The target is a bacterial D-ribose pyranase: MKPKKRILHERLAAVVASLRHGEMLFIADAGSGTSSKALYPLDSSVEYIDVEVVTGSPSFEDIVTTLVACGDFEGAIVTEDMIEVNQKDYQLLVDLLGKKNIHSMHYIPEYYEMRDRCKAVVQTGDYGVHAQAILIAGYPSAEISMKWLKEGIKGK

The starting design is a 68-residue minibinder: MSKAQQRQVIRDLLEELAGLGDFKGVARLSKALAEAETAEELRIVRYETQYAVQEAAYADHARREGLQ

This is the structural model for those sequences.
Amino acid sequence: MKPKKRILHERLAAVVASLRHGEMLFIADAGSGTSSKALYPLDSSVEYIDVEVVTGSPSFEDIVTTLVACGDFEGAIVTEDMIEVNQKDYQLLVDLLGKKNIHSMHYIPEYYEMRDRCKAVVQTGDYGVHAQAILIAGYPSAEISMKWLKEGIKGK
Amino acid sequence: MSKAQQRQVIRDLLEELAGLGDFKGVARLSKALAEAETAEELRIVRYETQYAVQEAAYADHARREGLQ
């Protein structure tokens, strides 16, 4: 019998446990993570969680599968480009969260604006093109509207 | 984020971009930074600069894989 999965990375586990409904977590591909500054003009209150081990690892699949299994996420935001050029990782999100809960937007400026509003960044080692997504923290009662996320979620 | 903070972030990104060898991008985006006056204009320049660094990083990775 396999043991139940749990997050072993201390800071990642803490962020997942602390997410409130509607807060967001940015899962960054390795191409966008050449330095912490390349991903964000983030203040010290934003958790930057580098889980890179080696090129290719952990993958976007490894991280997202773990997060959905161990945390409460109701949906994801992706770039329109991902749907076209990274169908494997897009289909993974559909399988885990349901297609109706996957929201797409233009990379610049819309997706970048949402990235700026994430509580934390999880830097993977995945060099896949657009192997990235924003996960939206869930709540047992009602889903938060995309309008509210764009307009009502407080920034840093 | 203040305009001053955004300008500093963009300058840091331009340094990263130069380190990745995209000097045409550095020249273009340095001019865009100099011309940006509003917070909105600076935010767009920041996004464009972030994107250029991402593209340069992917290109660097592809070159390294091609040398295998």

The site combines a helical patch of the target, including Pro109, Tyr112, Glu113, Arg115 and Asp116, with loops carrying Asp29, Gly31, Tyr107, Ile108 and Tyr127 through Gln132. The binder lays its third helix across both, with its Arg46 and Tyr47 at the helical patch and its Gln54, Tyr58 and His61 among the loops. From the binder's first helix, Leu13 touches target Ala38.

All structures and binding effects here are computed estimates, with no experimental test behind them. Each variant edits the binder and is compared with the template, meaning the best design so far.

Binding is evaluated for Glu16→Asp/Glu48→Leu, and the pair is predicted to hurt it badly. In the template, Glu16 on the first helix only grazes target Ser35, and Glu48 on the third only grazes target Ile108. The variant cannot be placed reliably on the target, and such faint contacts do not explain why.

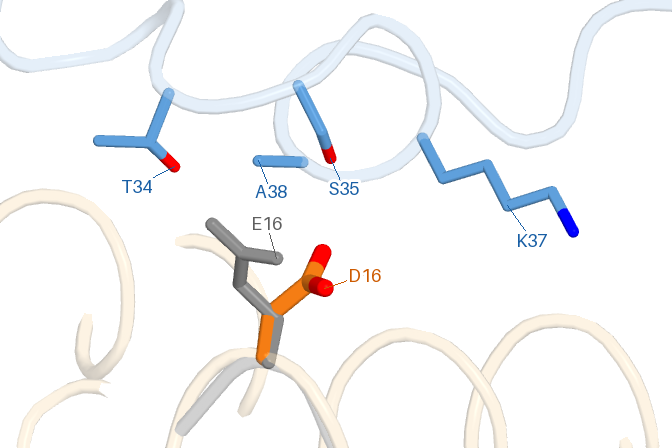
Glu16→Asp overlaid on the template's pose, with the old side chain in gray, the new one in orange, and target Thr34, Ser35, Lys37 and Ala38 in blue. Each close-up shows one of several predicted models, with close polar atoms joined by dashes; some don't hold up in repeat predictions, and the text doesn't count them.

In the presence of Gln54→Met, predicted binding appears greatly enhanced. The glutamine rests against target Ser32 and hydrogen-bonds to Tyr107. Methionine gives up that bond but nestles among target Gly31, Ser32, Tyr107 and His130, suggesting that a flexible, nonpolar chain suits this spot. Binder Tyr51 and Glu55 also gain hydrogen bonds to target Asp81 and His130, respectively. This variant becomes the template.

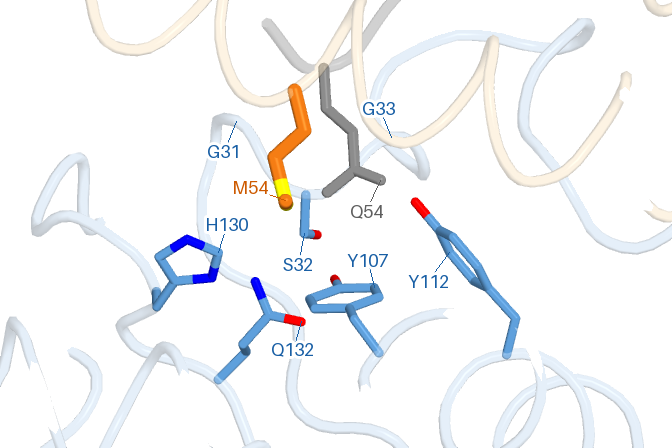
Gln54→Met among target Gly31, Ser32, Tyr107 and His130.

Bottom line on Arg46→Ile/Gln50→Met: much poorer predicted binding. Binder Arg46 sits near the like charge of target Arg115, but it also leans on Leu42 and forms a salt bridge with Asp116. Binder Gln50 lies against target Tyr112 and hydrogen-bonds to Arg115. Nonpolar replacements cannot supply either polar link, which may be why no dependable pose emerges.

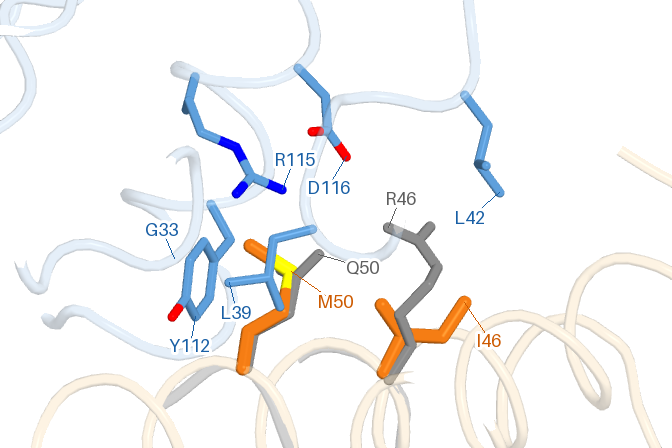
Arg46→Ile/Gln50→Met overlaid on the template's pose, near target Leu42, Tyr112, Arg115 and Asp116.

Evaluated next is Gln50→Ala/Met54→Gly, which sharply hurts modeled binding. Alanine loses the hydrogen bond to target Arg115 and only skims Tyr112, while glycine trades methionine's packing for a faint touch on target Gly31. The bonds to target Asp81 and His130 go too. Lost packing and glycine's tendency to loosen helices are plausible causes, though the two edits cannot be separated.

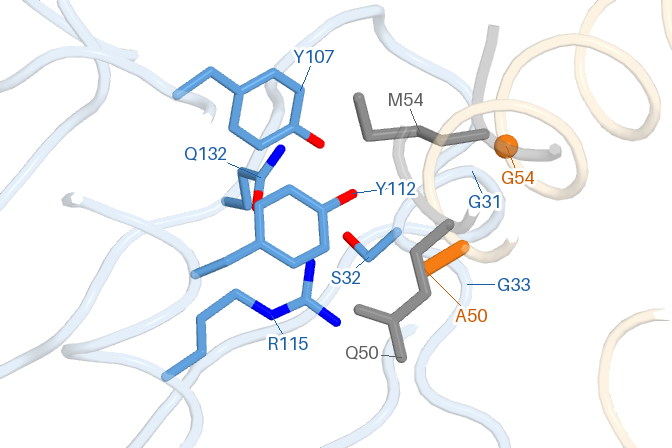
Gln50→Ala/Met54→Gly beside target Gly31, Tyr107, Tyr112 and Arg115.

With Met54→Tyr in place, predicted binding appears diminished. Tyrosine hydrogen-bonds to target Asp29, Gln132 and the backbone of His130, but lacks methionine's packing against Tyr107. Meanwhile, binder Tyr51 and Glu55 lose their bonds to target Asp81 and His130. The rigid ring may win its own contacts at the expense of its neighbors' fit.

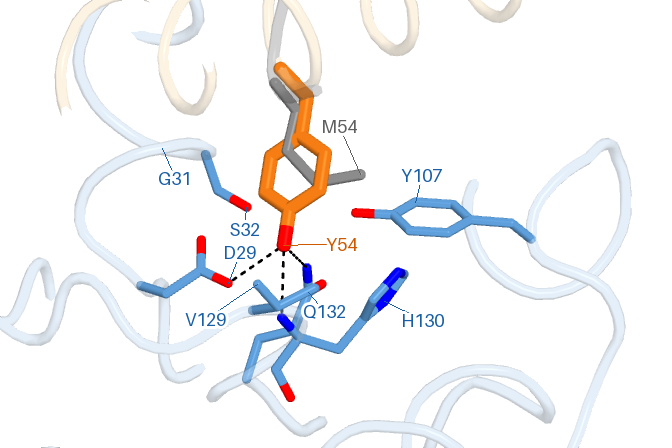
Met54→Tyr with target Asp29, Tyr107, His130 and Gln132.

The bottom line on Arg43→Asn/His61→Val is far poorer computed binding. These positions lie toward opposite ends of the third helix. Binder Arg43 forms a salt bridge with target Glu113, whereas the shorter, neutral asparagine makes no lasting contact. Valine still touches target Tyr127, as histidine does. The lost charge pair is therefore the likelier cause, but neither edit is tested alone.

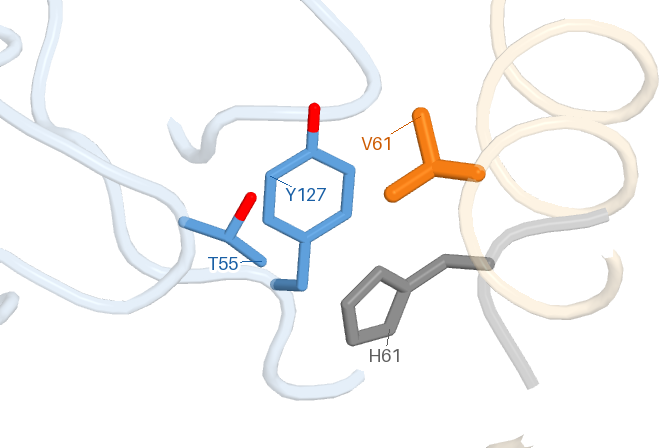
His61→Val near target Thr55 and Tyr127.

Binding is assessed for Gln50→Phe, which is predicted to hurt it severely. Glutamine fits against target Tyr112 while hydrogen-bonding to Arg115. Phenylalanine is bulkier and cannot make that bond, so crowding or lost polarity could be responsible. The variant's placement is too uncertain to say which.

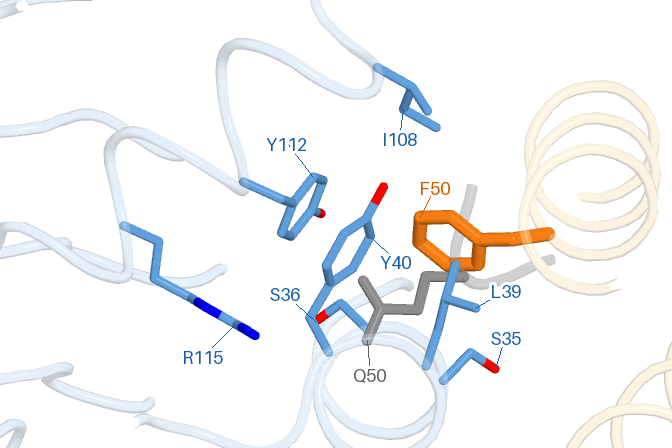
Gln50→Phe with target Leu39, Ile108, Tyr112 and Arg115.

In the presence of Ser2→Thr/Ala57→Leu, modeled binding appears enhanced. Binder position 2 lies in a loop and has no persistent target contact with either side chain. On the third helix, leucine settles against target Gly31, which alanine hardly reaches, and elsewhere binder Leu13 gains contact with target Lys37. Covering the exposed backbone at the glycine may help, although the credit belongs to the pair. Both edits enter the template.

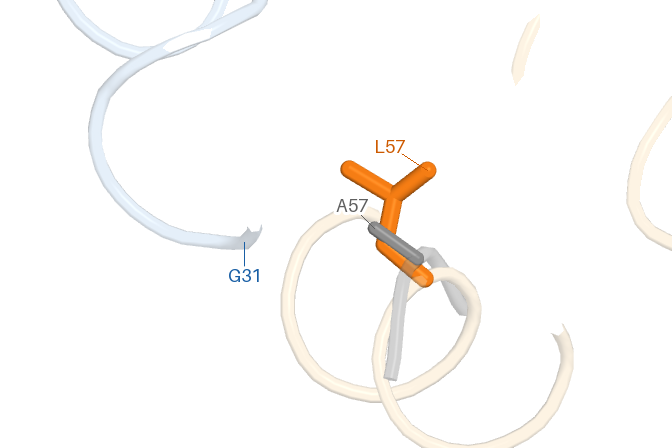
Ala57→Leu next to target Gly31.

Bottom line on Glu16→Asp/Tyr47→Leu: much weaker predicted binding, with no trustworthy pose. In this template Glu16 hydrogen-bonds to target Ser35. Binder Tyr47 spreads across target Ile108, Pro109, Tyr112 and Glu113 and hydrogen-bonds to Asp116. Leucine has neither the broad ring nor the hydroxyl, a likely cost, though shortening the acid at position 16 may also matter.

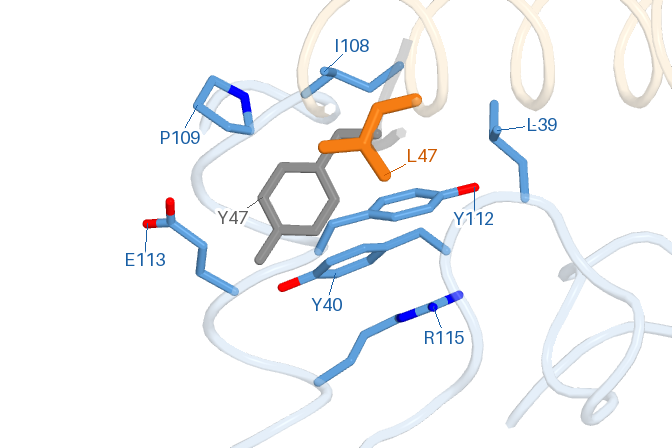
Tyr47→Leu with target Ile108, Pro109, Tyr112 and Glu113.

Evaluation turns to Leu13→Lys, which hurts predicted binding. The template's leucine lies against target Lys37, while the new lysine merely brushes target Thr34 and Ser35. Binder Met1 and Asp12 also lose their contacts with target Tyr40 and Lys37, respectively. A positive charge may be a poor substitute for a nonpolar side chain so close to a target lysine.

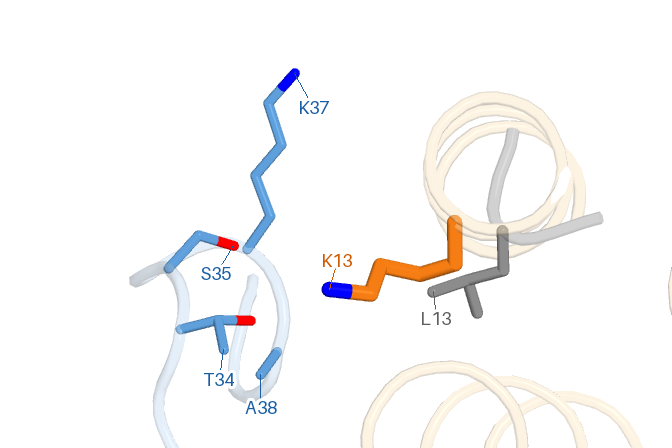
Leu13→Lys near target Thr34, Ser35, Lys37 and Ala38.

With Tyr47→Val/Tyr51→Val present, computed binding appears greatly diminished. One helical turn from Tyr47, binder Tyr51 contacts target Tyr107, Ile108, Tyr112 and His130 and hydrogen-bonds to Asp81. Valines are short, lack hydroxyls and are less comfortable in helices than most nonpolar residues. The variant has no reliable pose, probably because so much contact surface disappears at once.

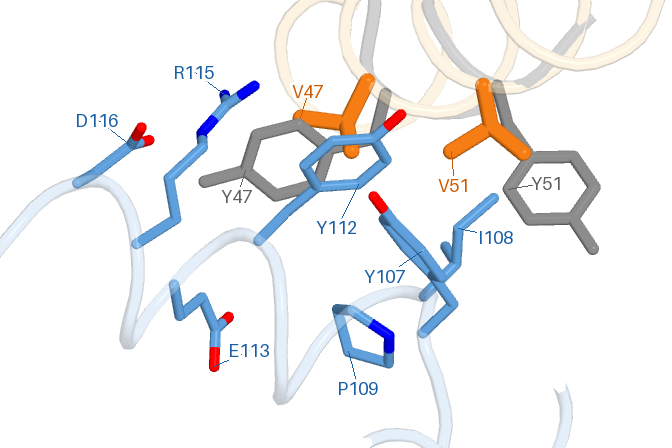
Tyr47→Val/Tyr51→Val overlaid on the template's pose, with target Tyr107, Ile108, Tyr112 and Asp116.

The upshot of Glu16→Leu/Leu57→Ser is improved predicted binding. Binder Leu16 gives up the hydrogen bond to target Ser35 and finds no steady partner, while binder Ser57 keeps the contact with target Gly31. Some packing against target Lys37 and Tyr40 is lost as well. The contacts do not explain the gain, but they show that a small side chain can reach the glycine. This variant is the new template.

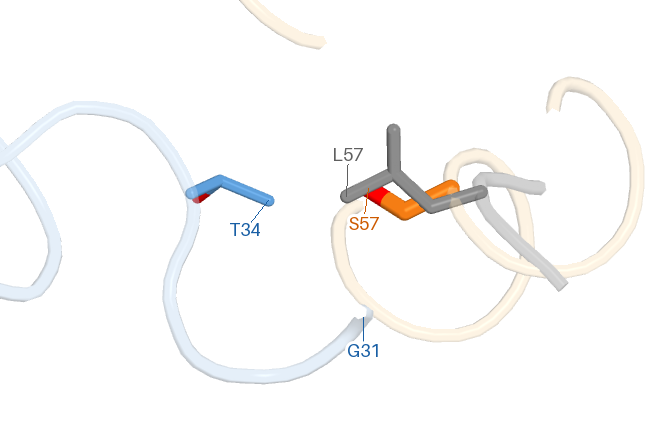
Leu57→Ser beside target Gly31 and Thr34.

Binding is evaluated for Asp12→Glu/Leu16→Ile, a pair predicted neither to help nor to hurt appreciably. Both edits preserve the character of the side chain, and neither first-helix position holds a steady target contact before or after. The template stays as it is.

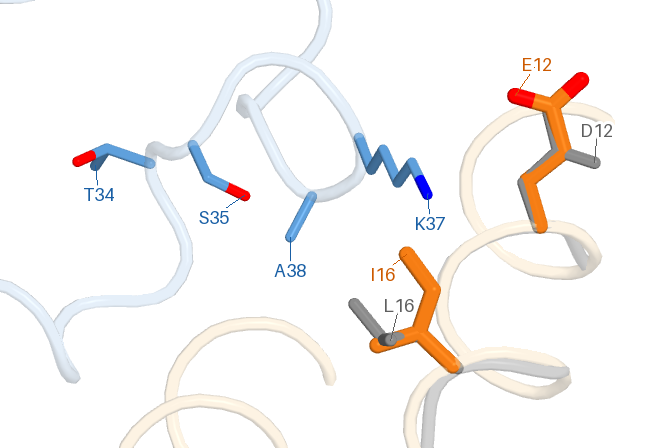
Asp12→Glu/Leu16→Ile with target Thr34, Ser35, Lys37 and Ala38.

In the presence of Met54→Trp, modeled binding appears sharply diminished. Methionine in the current template rests on target Tyr107. Tryptophan keeps that contact, adds target Gly31, Ser32, Val129 and His130, and hydrogen-bonds to Asp29 and Tyr107. However, binder Tyr58 loses both its packing against target His130 and its bond to that residue's backbone. As with tyrosine here, a large ring seems to disturb the surrounding interface.

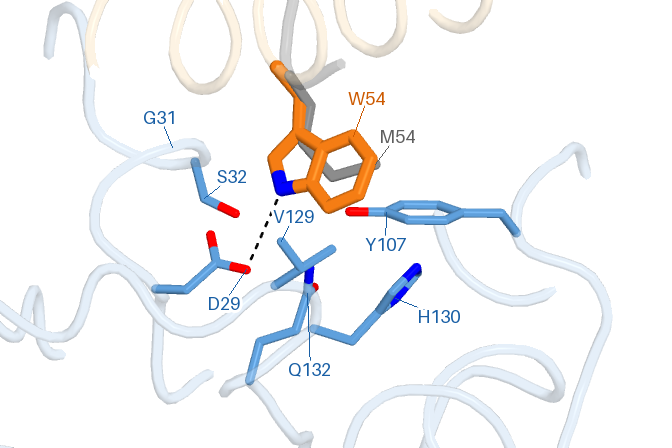
Met54→Trp among target Asp29, Tyr107, Val129 and His130.

Bottom line on Tyr47→Asn: far poorer predicted binding. Asparagine still touches target Tyr112 but loses Ile108, Pro109, Glu113 and the hydrogen bond to Asp116. This single edit isolates binder position 47, and suggests that a short polar group cannot replace tyrosine's reach and flat surface.

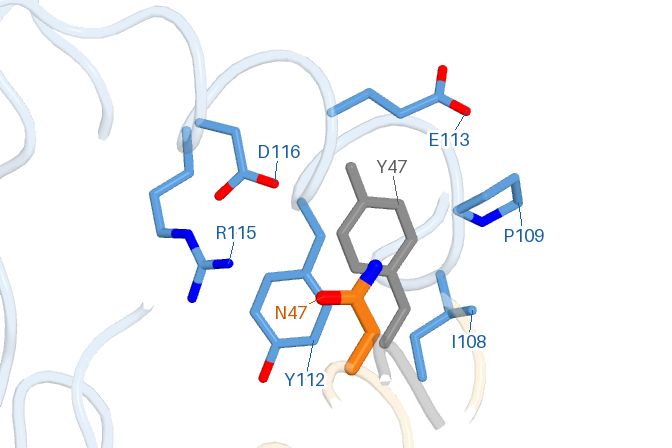
Tyr47→Asn with target Ile108, Pro109, Tyr112, Glu113 and Asp116.

Binding is assessed for Arg43→Tyr/Tyr47→Asn, which is expected to hurt it greatly. On top of losing the ring at position 47, the binder loses the charge that pairs with target Glu113, and no convincing pose results. Tyrosine at 43 does not rescue the asparagine, but its own effect is unclear because Tyr47→Asn is already so costly.

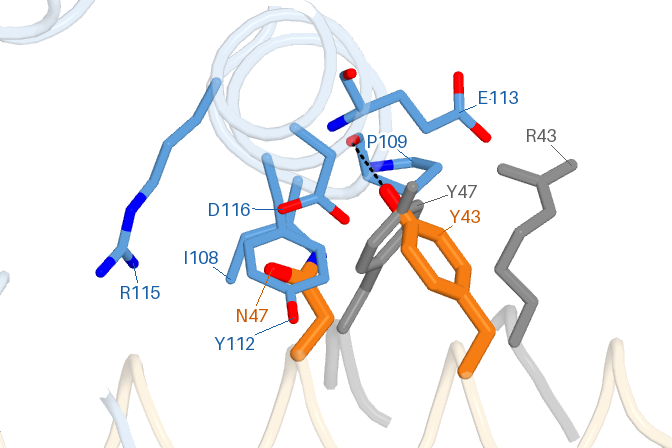
Arg43→Tyr/Tyr47→Asn with target Pro109, Tyr112, Glu113 and Asp116.

With Asp12→Tyr/Glu48→Leu in place, predicted binding appears much diminished. Binder Asp12 has no regular target partner, while binder Glu48 now lies against target Ile108. Leucine might seem a natural match for isoleucine, yet this variant, like the earlier one carrying Glu48→Leu, cannot be placed with confidence. That casts suspicion on the shared edit without isolating it.

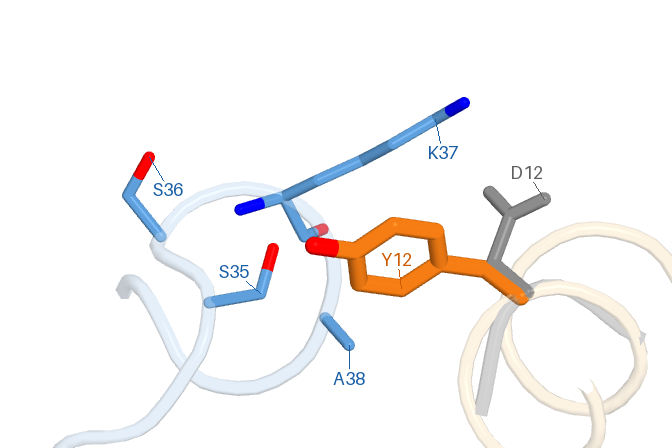
Asp12→Tyr overlaid on the template's pose, near target Ser35, Ser36, Lys37 and Ala38.

The bottom line on Val9→Trp/Met54→Ser is much poorer computed binding. On the first helix, tryptophan exchanges valine's contact with target Leu42 for Leu39, Pro41 and a hydrogen bond to the Ala38 backbone. Serine touches target Ser32 instead of Tyr107, and binder Arg43 and Glu48 lose packing against target Glu113 and Ile108. Serine may underfill its site, tryptophan may shift the binder, or both.

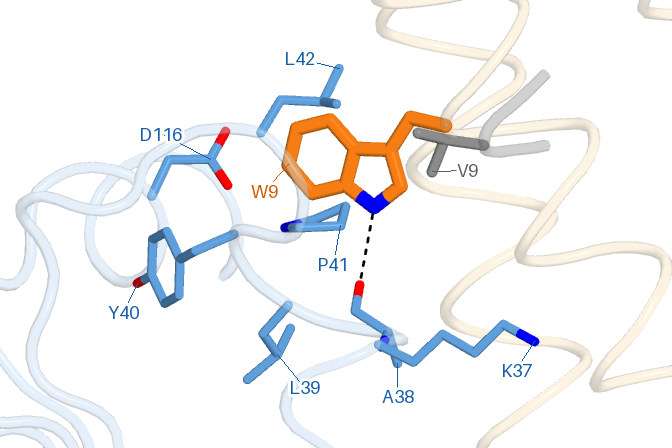
Val9→Trp near target Ala38, Leu39, Pro41 and Leu42.

The best design overall carries Ser2→Thr/Glu16→Leu/Gln54→Met/Ala57→Ser and is predicted to bind far better than the start: MTKAQQRQVIRDLLELLAGLGDFKGVARLSKALAEAETAEELRIVRYETQYAVMEASYADHARREGLQ

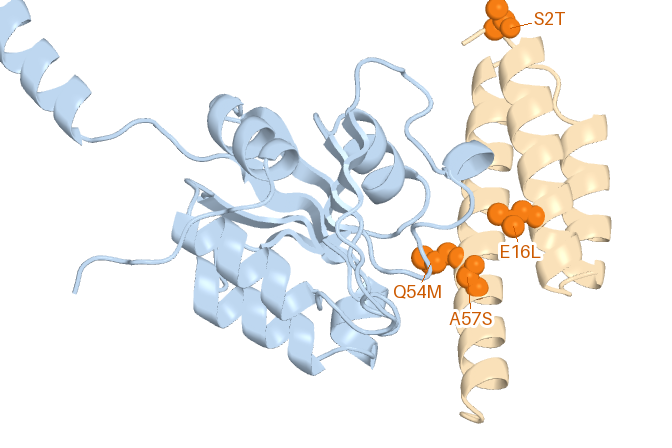
The final complex, with the target in pale blue, the binder in pale orange, and side chains that differ from the start as orange spheres.

The predictions favor a binder that spans the target's helical patch and loops with one helix bearing a row of tyrosines. Binder Tyr47 has the most direct support, covering target Ile108, Pro109, Tyr112 and Glu113 while bonding to Asp116. Binder Tyr51, edited only in a pair, lies against target Tyr107, Ile108 and Tyr112 and bonds to Asp81. Binder Tyr58 bonds to target Asp29, Gln132 and the His130 backbone, though no variant tests it.

Around those rings, the models favor arginines at binder positions 43 and 46, opposite target Glu113 and Asp116, although that evidence comes from paired edits. They also favor glutamine at 50 to meet target Arg115. At binder position 54, beside target Tyr107, they prefer flexible, nonpolar methionine over glutamine, tyrosine or tryptophan, despite the hydrogen bonds those three make. A small serine is enough at 57, and leucine does better than lysine at 13.

The predictions argue against shrinking the tyrosine at 47, putting aromatic rings at 50 or 54, and removing the salt bridges. Very small residues at 54, leucine at 48 and aspartate at 16 also deserve caution, since every variant carrying one fares much worse in the models, though always alongside another edit.